# A nanobody against a bacterial YcfA-like protein

A tyrosine stood at the centre of the binding site on this bacterial YcfA-like protein, offering both an aromatic ring and a hydroxyl group. It projected from a helix that also carried a valine and a methionine, with strands and loops alongside. Every structure and every effect on binding described here was computed, and none was measured.

Target sequence: MSKWGKLITRICNLSKDLRFDELRKVLESCGYEMNAPRSGSSHYTFRKQGCAPITIPKHEPIKKVYVEMVRQIVESEAENDEDAE

Starting nanobody: EVQLVESGGRLVRTGGSLRLSCAASGSLSSLFEVGWFRQAPGKEREVVALIQIGPGYIWHADFVKGRFTISRDNAKNTVYLQMNSLKPEDTAVYYCAAETYYSPDYYWGQGTQVTVSS

Here is the predicted structure of the unmutated complex.
Amino acid sequence: MSKWGKLITRICNLSKDLRFDELRKVLESCGYEMNAPRSGSSHYTFRKQGCAPITIPKHEPIKKVYVEMVRQIVESEAENDEDAE
Amino acid sequence: EVQLVESGGRLVRTGGSLRLSCAASGSLSSLFEVGWFRQAPGKEREVVALIQIGPGYIWHADFVKGRFTISRDNAKNTVYLQMNSLKPEDTAVYYCAAETYYSPDYYWGQGTQVTVSS
Repeated sequence: MSKWGKLITRICNLSKDLRFDELRKVLESCGYEMNAPRSGSSHYTFRKQGCAPITIPKHEPIKKVYVEMVRQIVESEAENDEDAE
Repeated sequence: EVQLVESGGRLVRTGGSLRLSCAASGSLSSLFEVGWFRQAPGKEREVVALIQIGPGYIWHADFVKGRFTISRDNAKNTVYLQMNSLKPEDTAVYYCAAETYYSPDYYWGQGTQVTVSS
């Protein structure tokens, strides 16, 4: 939770130094599973039952829009998880 | 190479609506994603909305959520931005951008001016 909170803060602040693996960890914590890309591909697809798949290219530096996408997913998941402890 | 041509920008009154179009030179299915960005004078270009063509994922920035809607028409190889409830703060040059599966670089259109008057 402390690690989670710090990473979420960096995402919500749209930090420019976020790496692909950090975005992956957050998506996985929200229940997404990363699918292996096709051979030679840098585009990783994250899937969760009942949600549209989201694809993030593993190219660093990570474009700001992908950080913004993950932020919205996190905020949406927090609303859905308010009943859970 | 991807060529993008925006159209539909014009002067509209506060509260009005406008639809922007982004025509792609090739099939949309060959693109990874298409998005709308905007840049007001003296400000940084910012992402407004995005669609990932294959997965179908649609994203809108918080500042336009509920007012703007991105959509596509694959038969016309065109992506749209429907802008409703326009405010003077929405005044900007709106750019269409696309990313392929083969390069992280965005391909940009030349932009279309949207001006919202009070």

Residues are numbered sequentially along each chain, without an antibody numbering scheme, which makes that tyrosine target Y66. At each step, mutations were made in the baseline, meaning the best nanobody so far, and the variant was compared with it.

## Step 1: F32D+Y57N

In the binder's CDR1, F32 rested against target H43, T55, P57 and Y66, while Y57 in CDR2 covered target I54 and M69. With both replaced, the modelled interface deteriorated sharply, and no reliable pose emerged. Small polar side chains probably could not replace the packing of two rings, although the blame could not be divided.

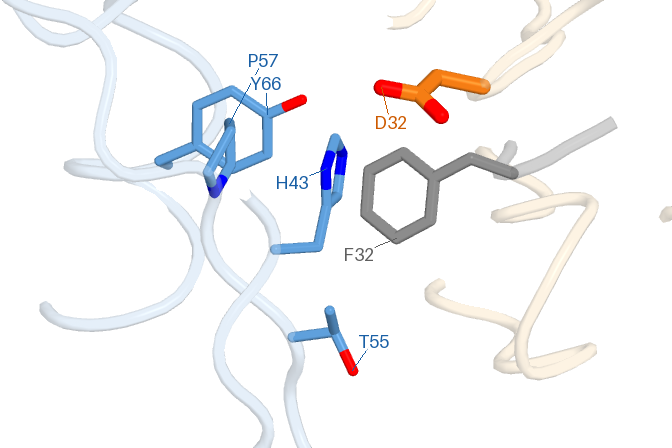
Close-up of F32D, with the old side chain in gray, the new one in orange and target H43, T55, P57 and Y66 in blue. Each close-up shows one of several predicted models, with close polar atoms joined by dashes; the text follows the consensus of the predictions, so the two can differ.

## Step 2: Q52N+Y106W

Q52 in CDR2 lay against target strand residue T55 and hydrogen-bonded to its backbone, and Y106 in CDR3 leaned on target K63. The pair of mutations caused a large deterioration, leaving the binder's placement uncertain. Asparagine keeps the amide but is one carbon shorter, so it may have fallen short of the strand. The bulkier tryptophan could also have contributed.

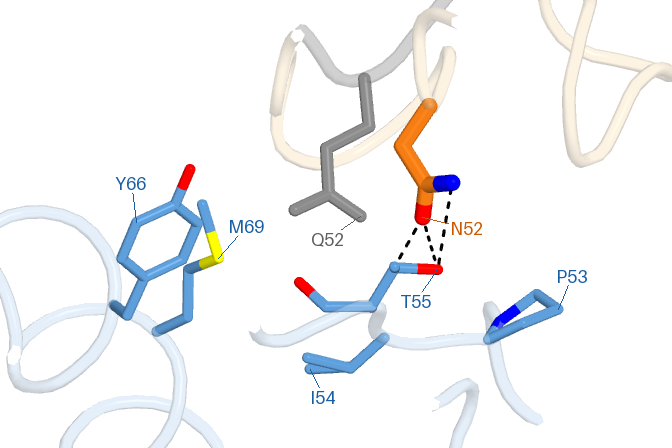
Q52N is shown with target P53, I54, T55, Y66 and M69.

## Step 3: Q52E+P55N

Binder Q52, partner of the target T55 backbone, became glutamate, and nearby P55, which grazed target P53 and T55, became asparagine. The modelled interface deteriorated severely and had no dependable geometry. Glutamate matches glutamine in length, but its charged side chain cannot donate a hydrogen bond, a plausible handicap beside a backbone carbonyl.

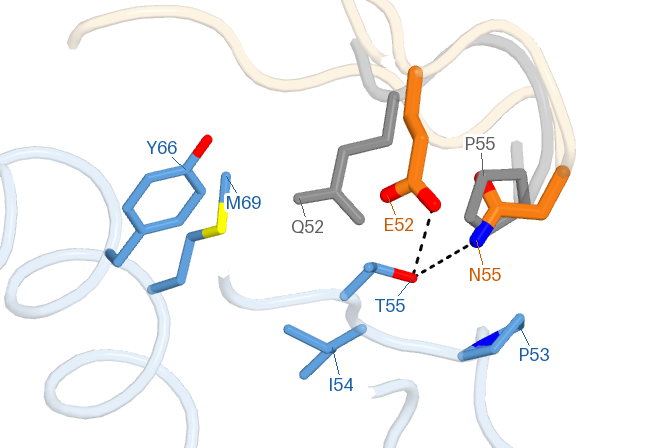
Q52E+P55N appears among target P53, I54, T55, Y66 and M69.

## Step 4: Q52T+Y106Q

Threonine replaced the glutamine bonded to target T55, and glutamine replaced the tyrosine beside target K63. Again the deterioration was large, and no contacts could be assigned with confidence. Loss of binder Q52 was common to the last three steps, which suggested that it mattered, though each carried a second mutation.

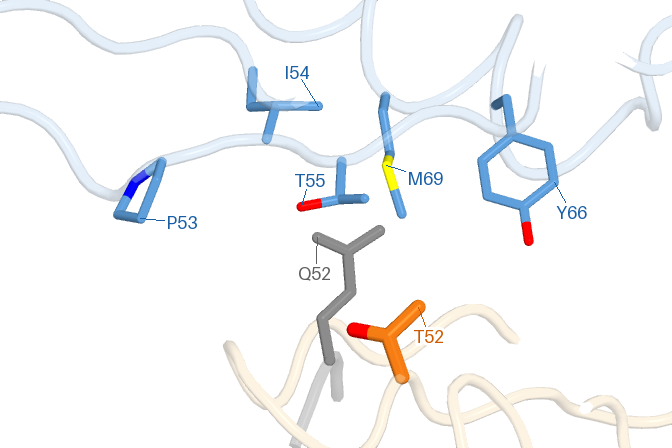
Target P53, I54, T55, Y66 and M69 are drawn around Q52T.

## Step 5: P104A+D105P

In CDR3, P104 touched target H59 and hydrogen-bonded through its backbone to target K63, which binder D105 only brushed. The modelled interface was essentially unchanged, and the starting design remained the baseline. A104 lost the H59 contact but kept the backbone bond, while P105 made no lasting contact. Neither original side chain appeared essential.

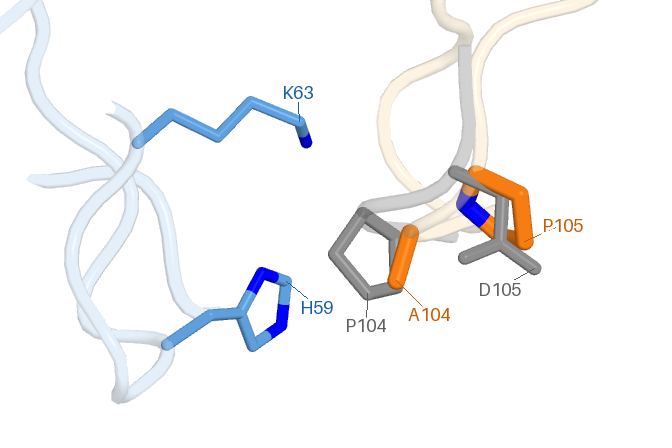
P104A+D105P is shown beside target H59 and K63.

## Step 6: L50Q+Y57K

Two CDR2 residues shared a nonpolar patch, with L50 on target V65 and M69, and Y57 on target I54 and M69. Their replacement made the modelled interface deteriorate greatly, with no trustworthy pose. An amide and a charged amine would probably be costly to bury on such a surface.

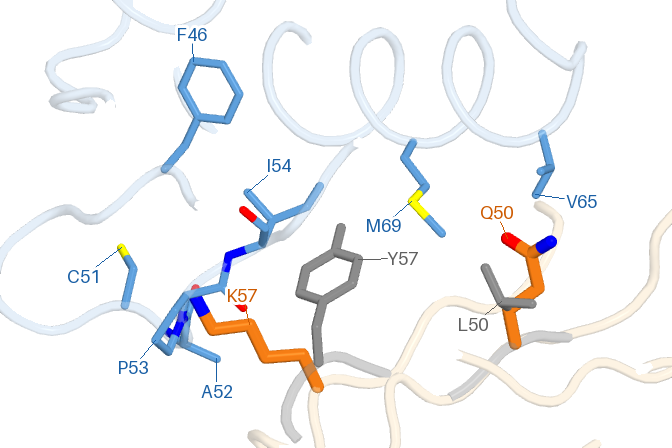
L50Q+Y57K is laid onto the earlier design's pose, near target P53, I54, V65 and M69.

## Step 7: G54R

G54 in CDR2 had no consistent contact with the target. With arginine there, the modelled interface improved, and the variant became the baseline. R54 lay against target R38 despite their shared positive charge. Arginines can stack their flat guanidinium groups, so added packing may have outweighed repulsion. Replacing a flexible glycine might also have steadied the loop.

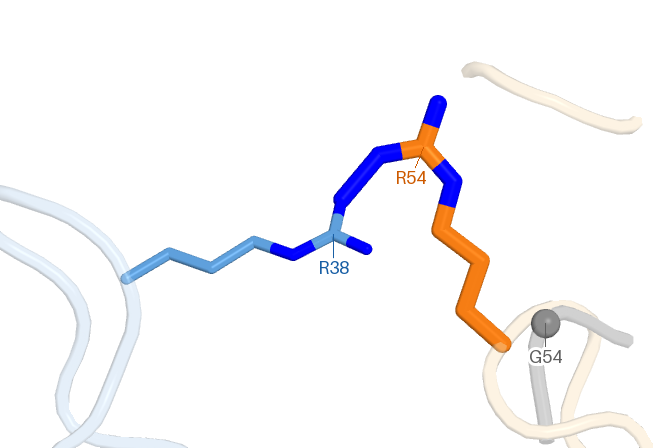
G54R is shown with target R38.

## Step 8: F32Q+R54L

These mutations removed the ring spanning target H43, T55, P57 and Y66, along with the arginine beside target R38. The modelled interface deteriorated. Q32 retained only target H43, and L54 scarcely reached target T55. Elsewhere, binder Y101 lost target H43, while binder Y57 gained target A52. Reduced packing at either mutated position could have explained the decline.

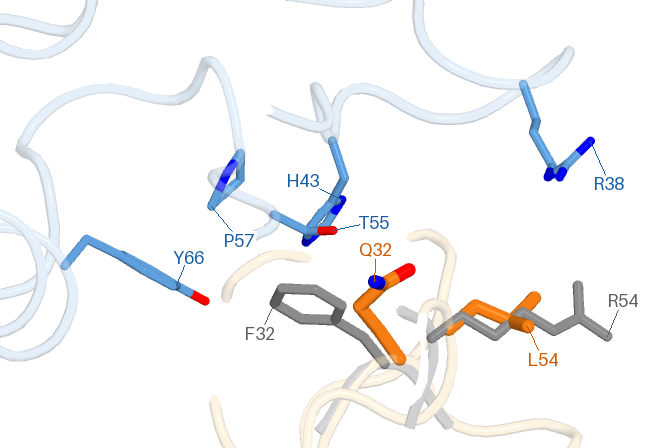
F32Q+R54L appears with target R38, H43, T55, P57 and Y66.

## Step 9: L50E

Binder L50, seated on V65 and M69 of the target helix, was changed alone. A steep deterioration followed, and the complex could not be modelled reliably. The likely cause was a carboxylate stripped of water against two hydrophobic side chains, consistent with the polar substitution in step 6.

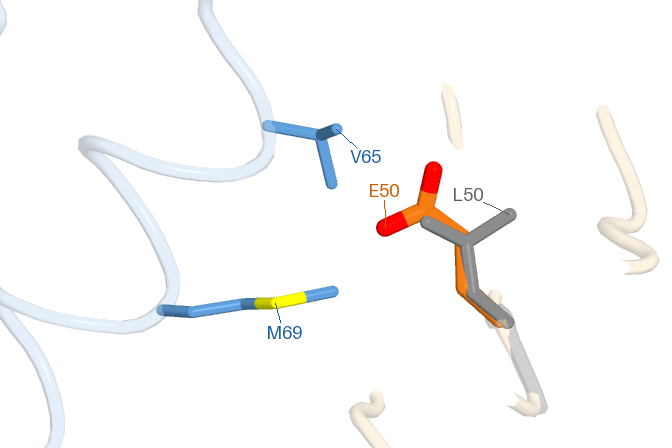
L50E is superimposed on the earlier design's pose, beside target V65 and M69.

## Step 10: E33Y+R54K

E33 in CDR1 touched target Y66 and hydrogen-bonded to it, while binder R54 adjoined target R38. In this variant the modelled interface deteriorated. Y33 made only glancing contact with target Y66, as did K54 with target T55, and binder P104 lost target H59. The missing hydrogen bond may have been responsible, or lysine's inability to stack as arginine does.

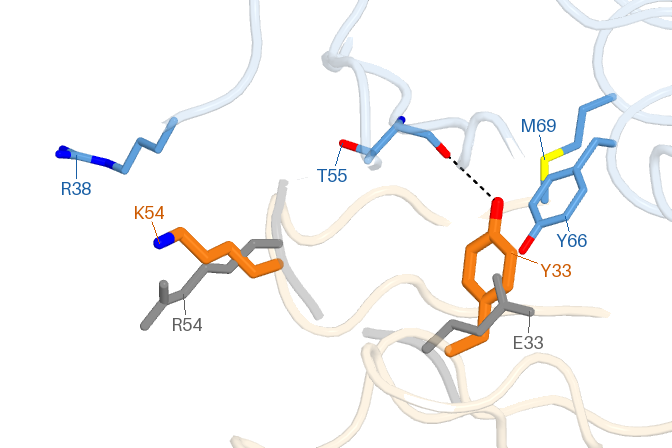
E33Y+R54K is drawn with target R38, T55, Y66 and M69.

## Step 11: W59Y+Y106G

W59 in CDR2 lay across target V65, E68, M69 and Q72, hydrogen-bonding to the last, and binder Y106 met target K63. Together the mutations improved the modelled interface, and both were carried forward.

Y59 covered the same helical residues but bonded to target E68, while G106 made no stable contact. Binder P55 and Y57 gained target I54 and A52, respectively, and binder E99 lost its bond to target Y66. Pairing a hydroxyl with a carboxylate may have helped, although W59Y was not tested alone.

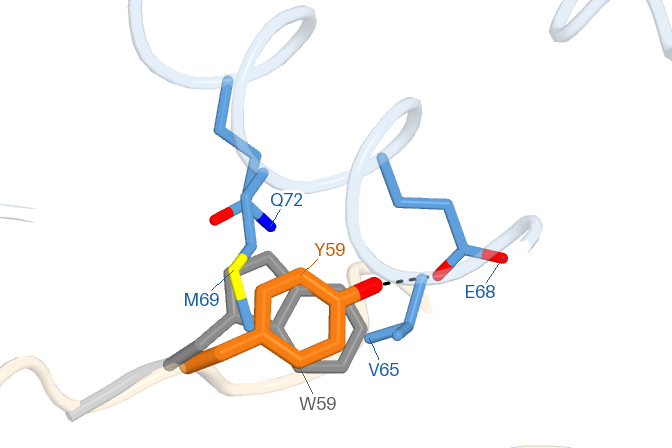
W59Y is shown against target V65, E68, M69 and Q72.

## Step 12: Q52I

This time binder Q52, bonded to the backbone of target T55, was the only residue mutated. The modelled interface deteriorated drastically, and no convincing pose remained. Isoleucine has no side-chain group for hydrogen bonding. Taken with the asparagine, glutamate and threonine variants, this implied a need for both glutamine's reach and its neutral amide.

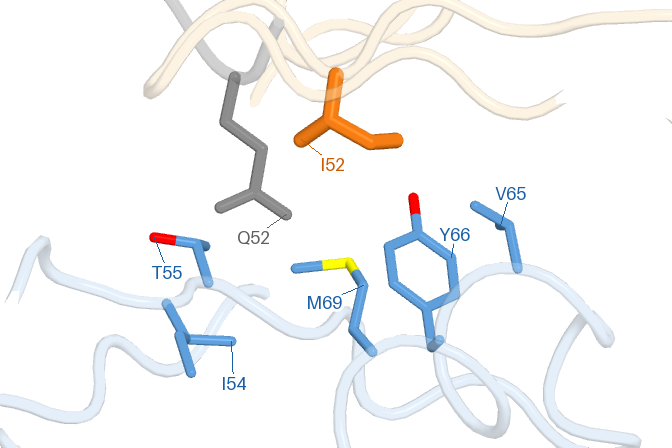
Q52I appears among target I54, T55, V65, Y66 and M69.

## Step 13: P55S+E99R

Binder P55 sat against target P53 and I54, and E99 in CDR3 formed a salt bridge with target K63. The result was a severe deterioration, without a credible bound arrangement. Charge reversal probably turned attraction to K63 into repulsion, though a contribution from the serine could not be excluded.

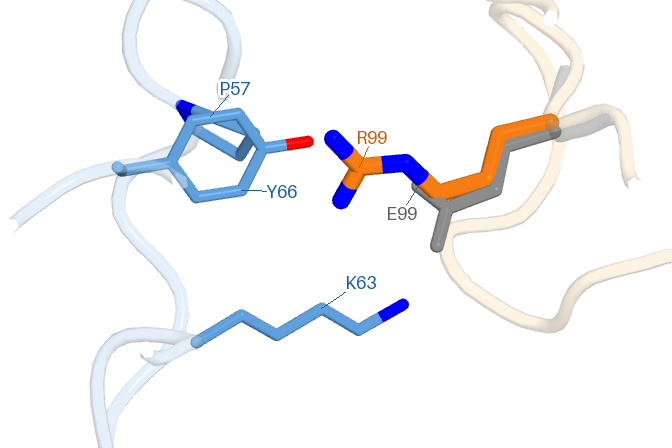
E99R is laid onto the earlier design's pose, with target P57, K63 and Y66.

## Step 14: F32Y+R54D

A hydroxyl was added to the ring contacting target H43, T55, P57 and Y66, and the binder's charge near target R38 was reversed. The modelled interface held about level, so neither mutation was kept.

Y32 preserved the packing and added hydrogen bonds to target Y66 and the target T55 backbone, while D54 formed a salt bridge with target R38. Binder Y101 also reached target S41, and binder Y102 bonded to the target S39 backbone. These extra contacts did not explain the lack of gain.

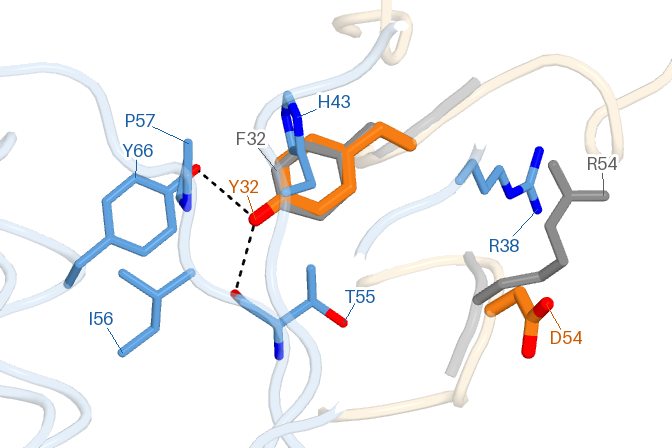
F32Y+R54D is shown with target R38, H43, T55, P57 and Y66.

## Step 15: E33P

Proline took the place of binder E33, a hydrogen-bond partner of target Y66. This single mutation made the modelled interface deteriorate. P33 hardly touched Y66, much like the tyrosine in step 10, which suggested that the carboxylate's bond was useful. Proline may also have strained the backbone.

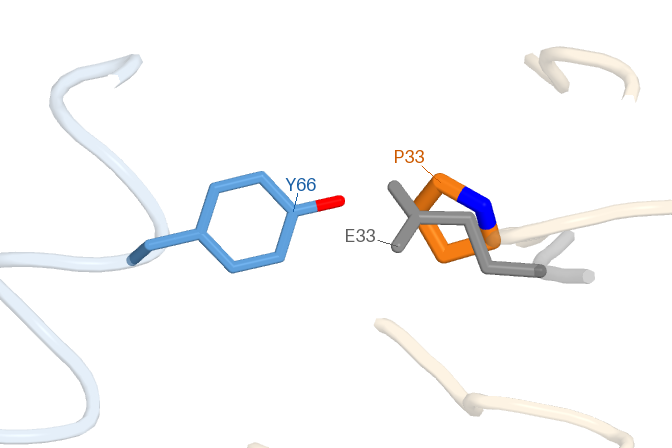
E33P is drawn beside target Y66.

## Step 16: P55T+G106Y

Binder P55 rested on target P53 and I54, whereas G106 had no regular partner. The modelled interface improved, making this the new baseline.

The binder's new T55 touched target P53 and hydrogen-bonded to its backbone, and the restored Y106 again met target K63. Binder E99 regained its bond to target Y66, although binder Y57 lost target A52 and binder Y59 lost target V65. Threonine can donate hydrogen bonds where proline cannot, but the recovered CDR3 contacts were an equally plausible source of the gain.

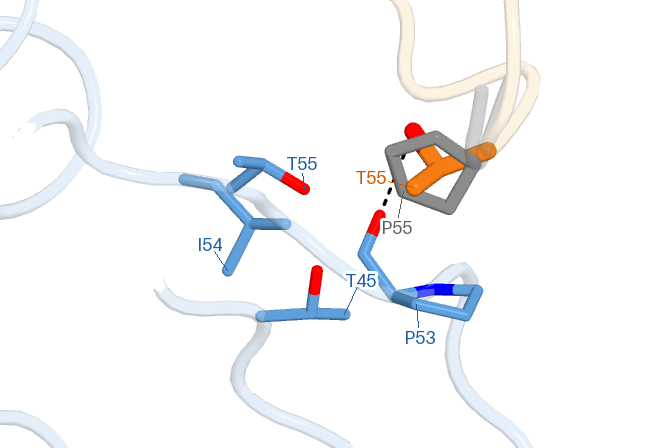
P55T appears with target T45, P53, I54 and T55.

## Step 17: T55N+Y59W

Binder T55 was bonded to the target P53 backbone, while binder Y59 covered target E68, M69 and Q72 and bonded to E68. Changing both brought a deterioration of the modelled interface. N55 kept the P53 contacts and added a bond to target T55, and W59 regained target V65 while switching its bond to Q72. As in step 11, charged E68 may have been the more valuable partner, but the mutations were not separated.

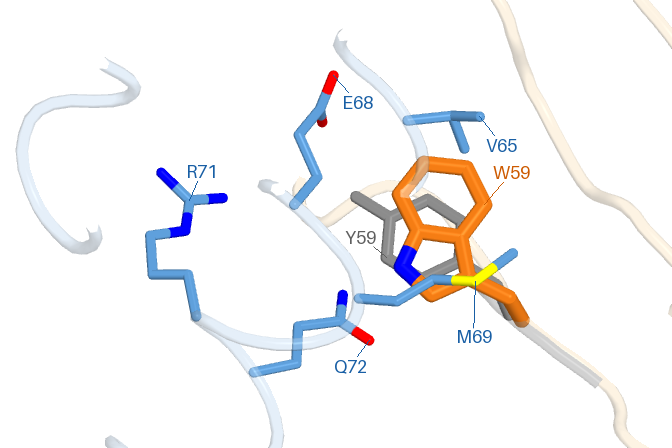
Y59W is shown along target V65, E68, M69, R71 and Q72.

## Step 18: Y57H+Y59V

Binder Y57 spanned target P53, I54 and M69, and binder Y59 engaged target E68, M69 and Q72. The modelled interface deteriorated heavily. H57 kept I54 and M69, but V59 reached only M69. Binder Q52 gained contact with target M69 as binder L50 lost it, and binder D62 lost its bond to target Q72. The smaller side chains probably left the helix poorly covered and disturbed their neighbours.

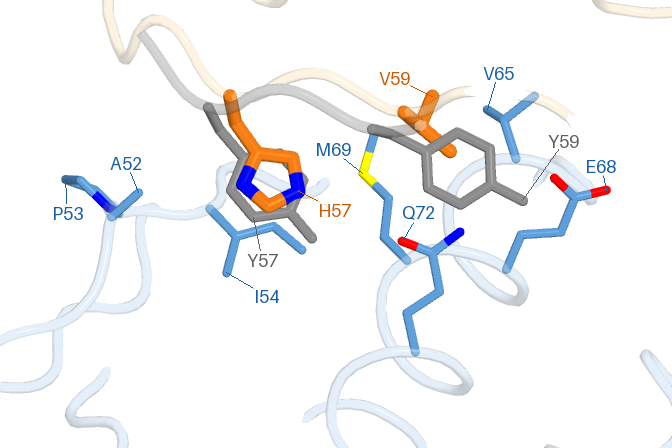
Y57H+Y59V is drawn with target P53, I54, E68, M69 and Q72.

## The final design

The best design came from step 16. It differed from the start by G54R+P55T+W59Y, and its modelled interface was greatly improved and confidently predicted.

Final nanobody: EVQLVESGGRLVRTGGSLRLSCAASGSLSSLFEVGWFRQAPGKEREVVALIQIRTGYIYHADFVKGRFTISRDNAKNTVYLQMNSLKPEDTAVYYCAAETYYSPDYYWGQGTQVTVSS

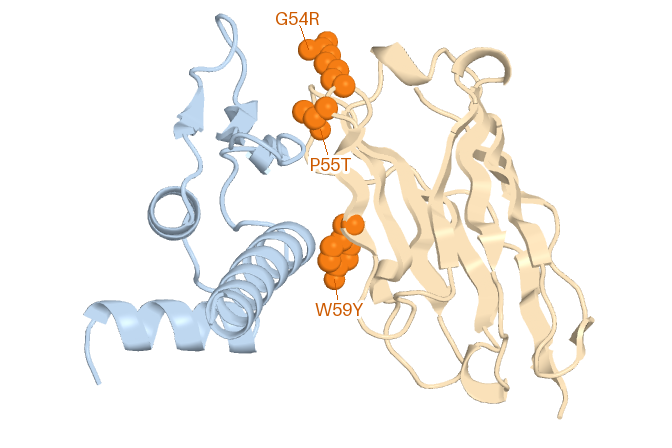
The whole final complex is shown with the target in pale blue, the binder in pale orange and the side chains that differ from the start as orange spheres.

## What the target wants from a binder

The predictions favored nonpolar cover at the centre of the site: leucine at binder position 50 over target V65 and M69, tyrosine at 57 over target I54 and M69, and phenylalanine or tyrosine at 32 beside target Y66. Position 59 appeared to suit an aromatic ring, preferably a tyrosine bonded to target E68.

Around this core, the favored polar groups were glutamine at 52 for the target T55 backbone, glutamate at 33 for target Y66, and glutamate at 99 for target K63 and Y66. Arginine was preferred to glycine at 54, and threonine at 55 with tyrosine at 106 helped as a pair. Framework residues V47, H60 and D62 also met the target helix but were never varied.

The predictions argued against replacing binder Q52, putting charge at 50, shrinking the central aromatic residues, removing the acid at 33 or facing target K63 with a positive charge. Additional hydrogen bonds and salt bridges did not by themselves ensure stronger predicted binding.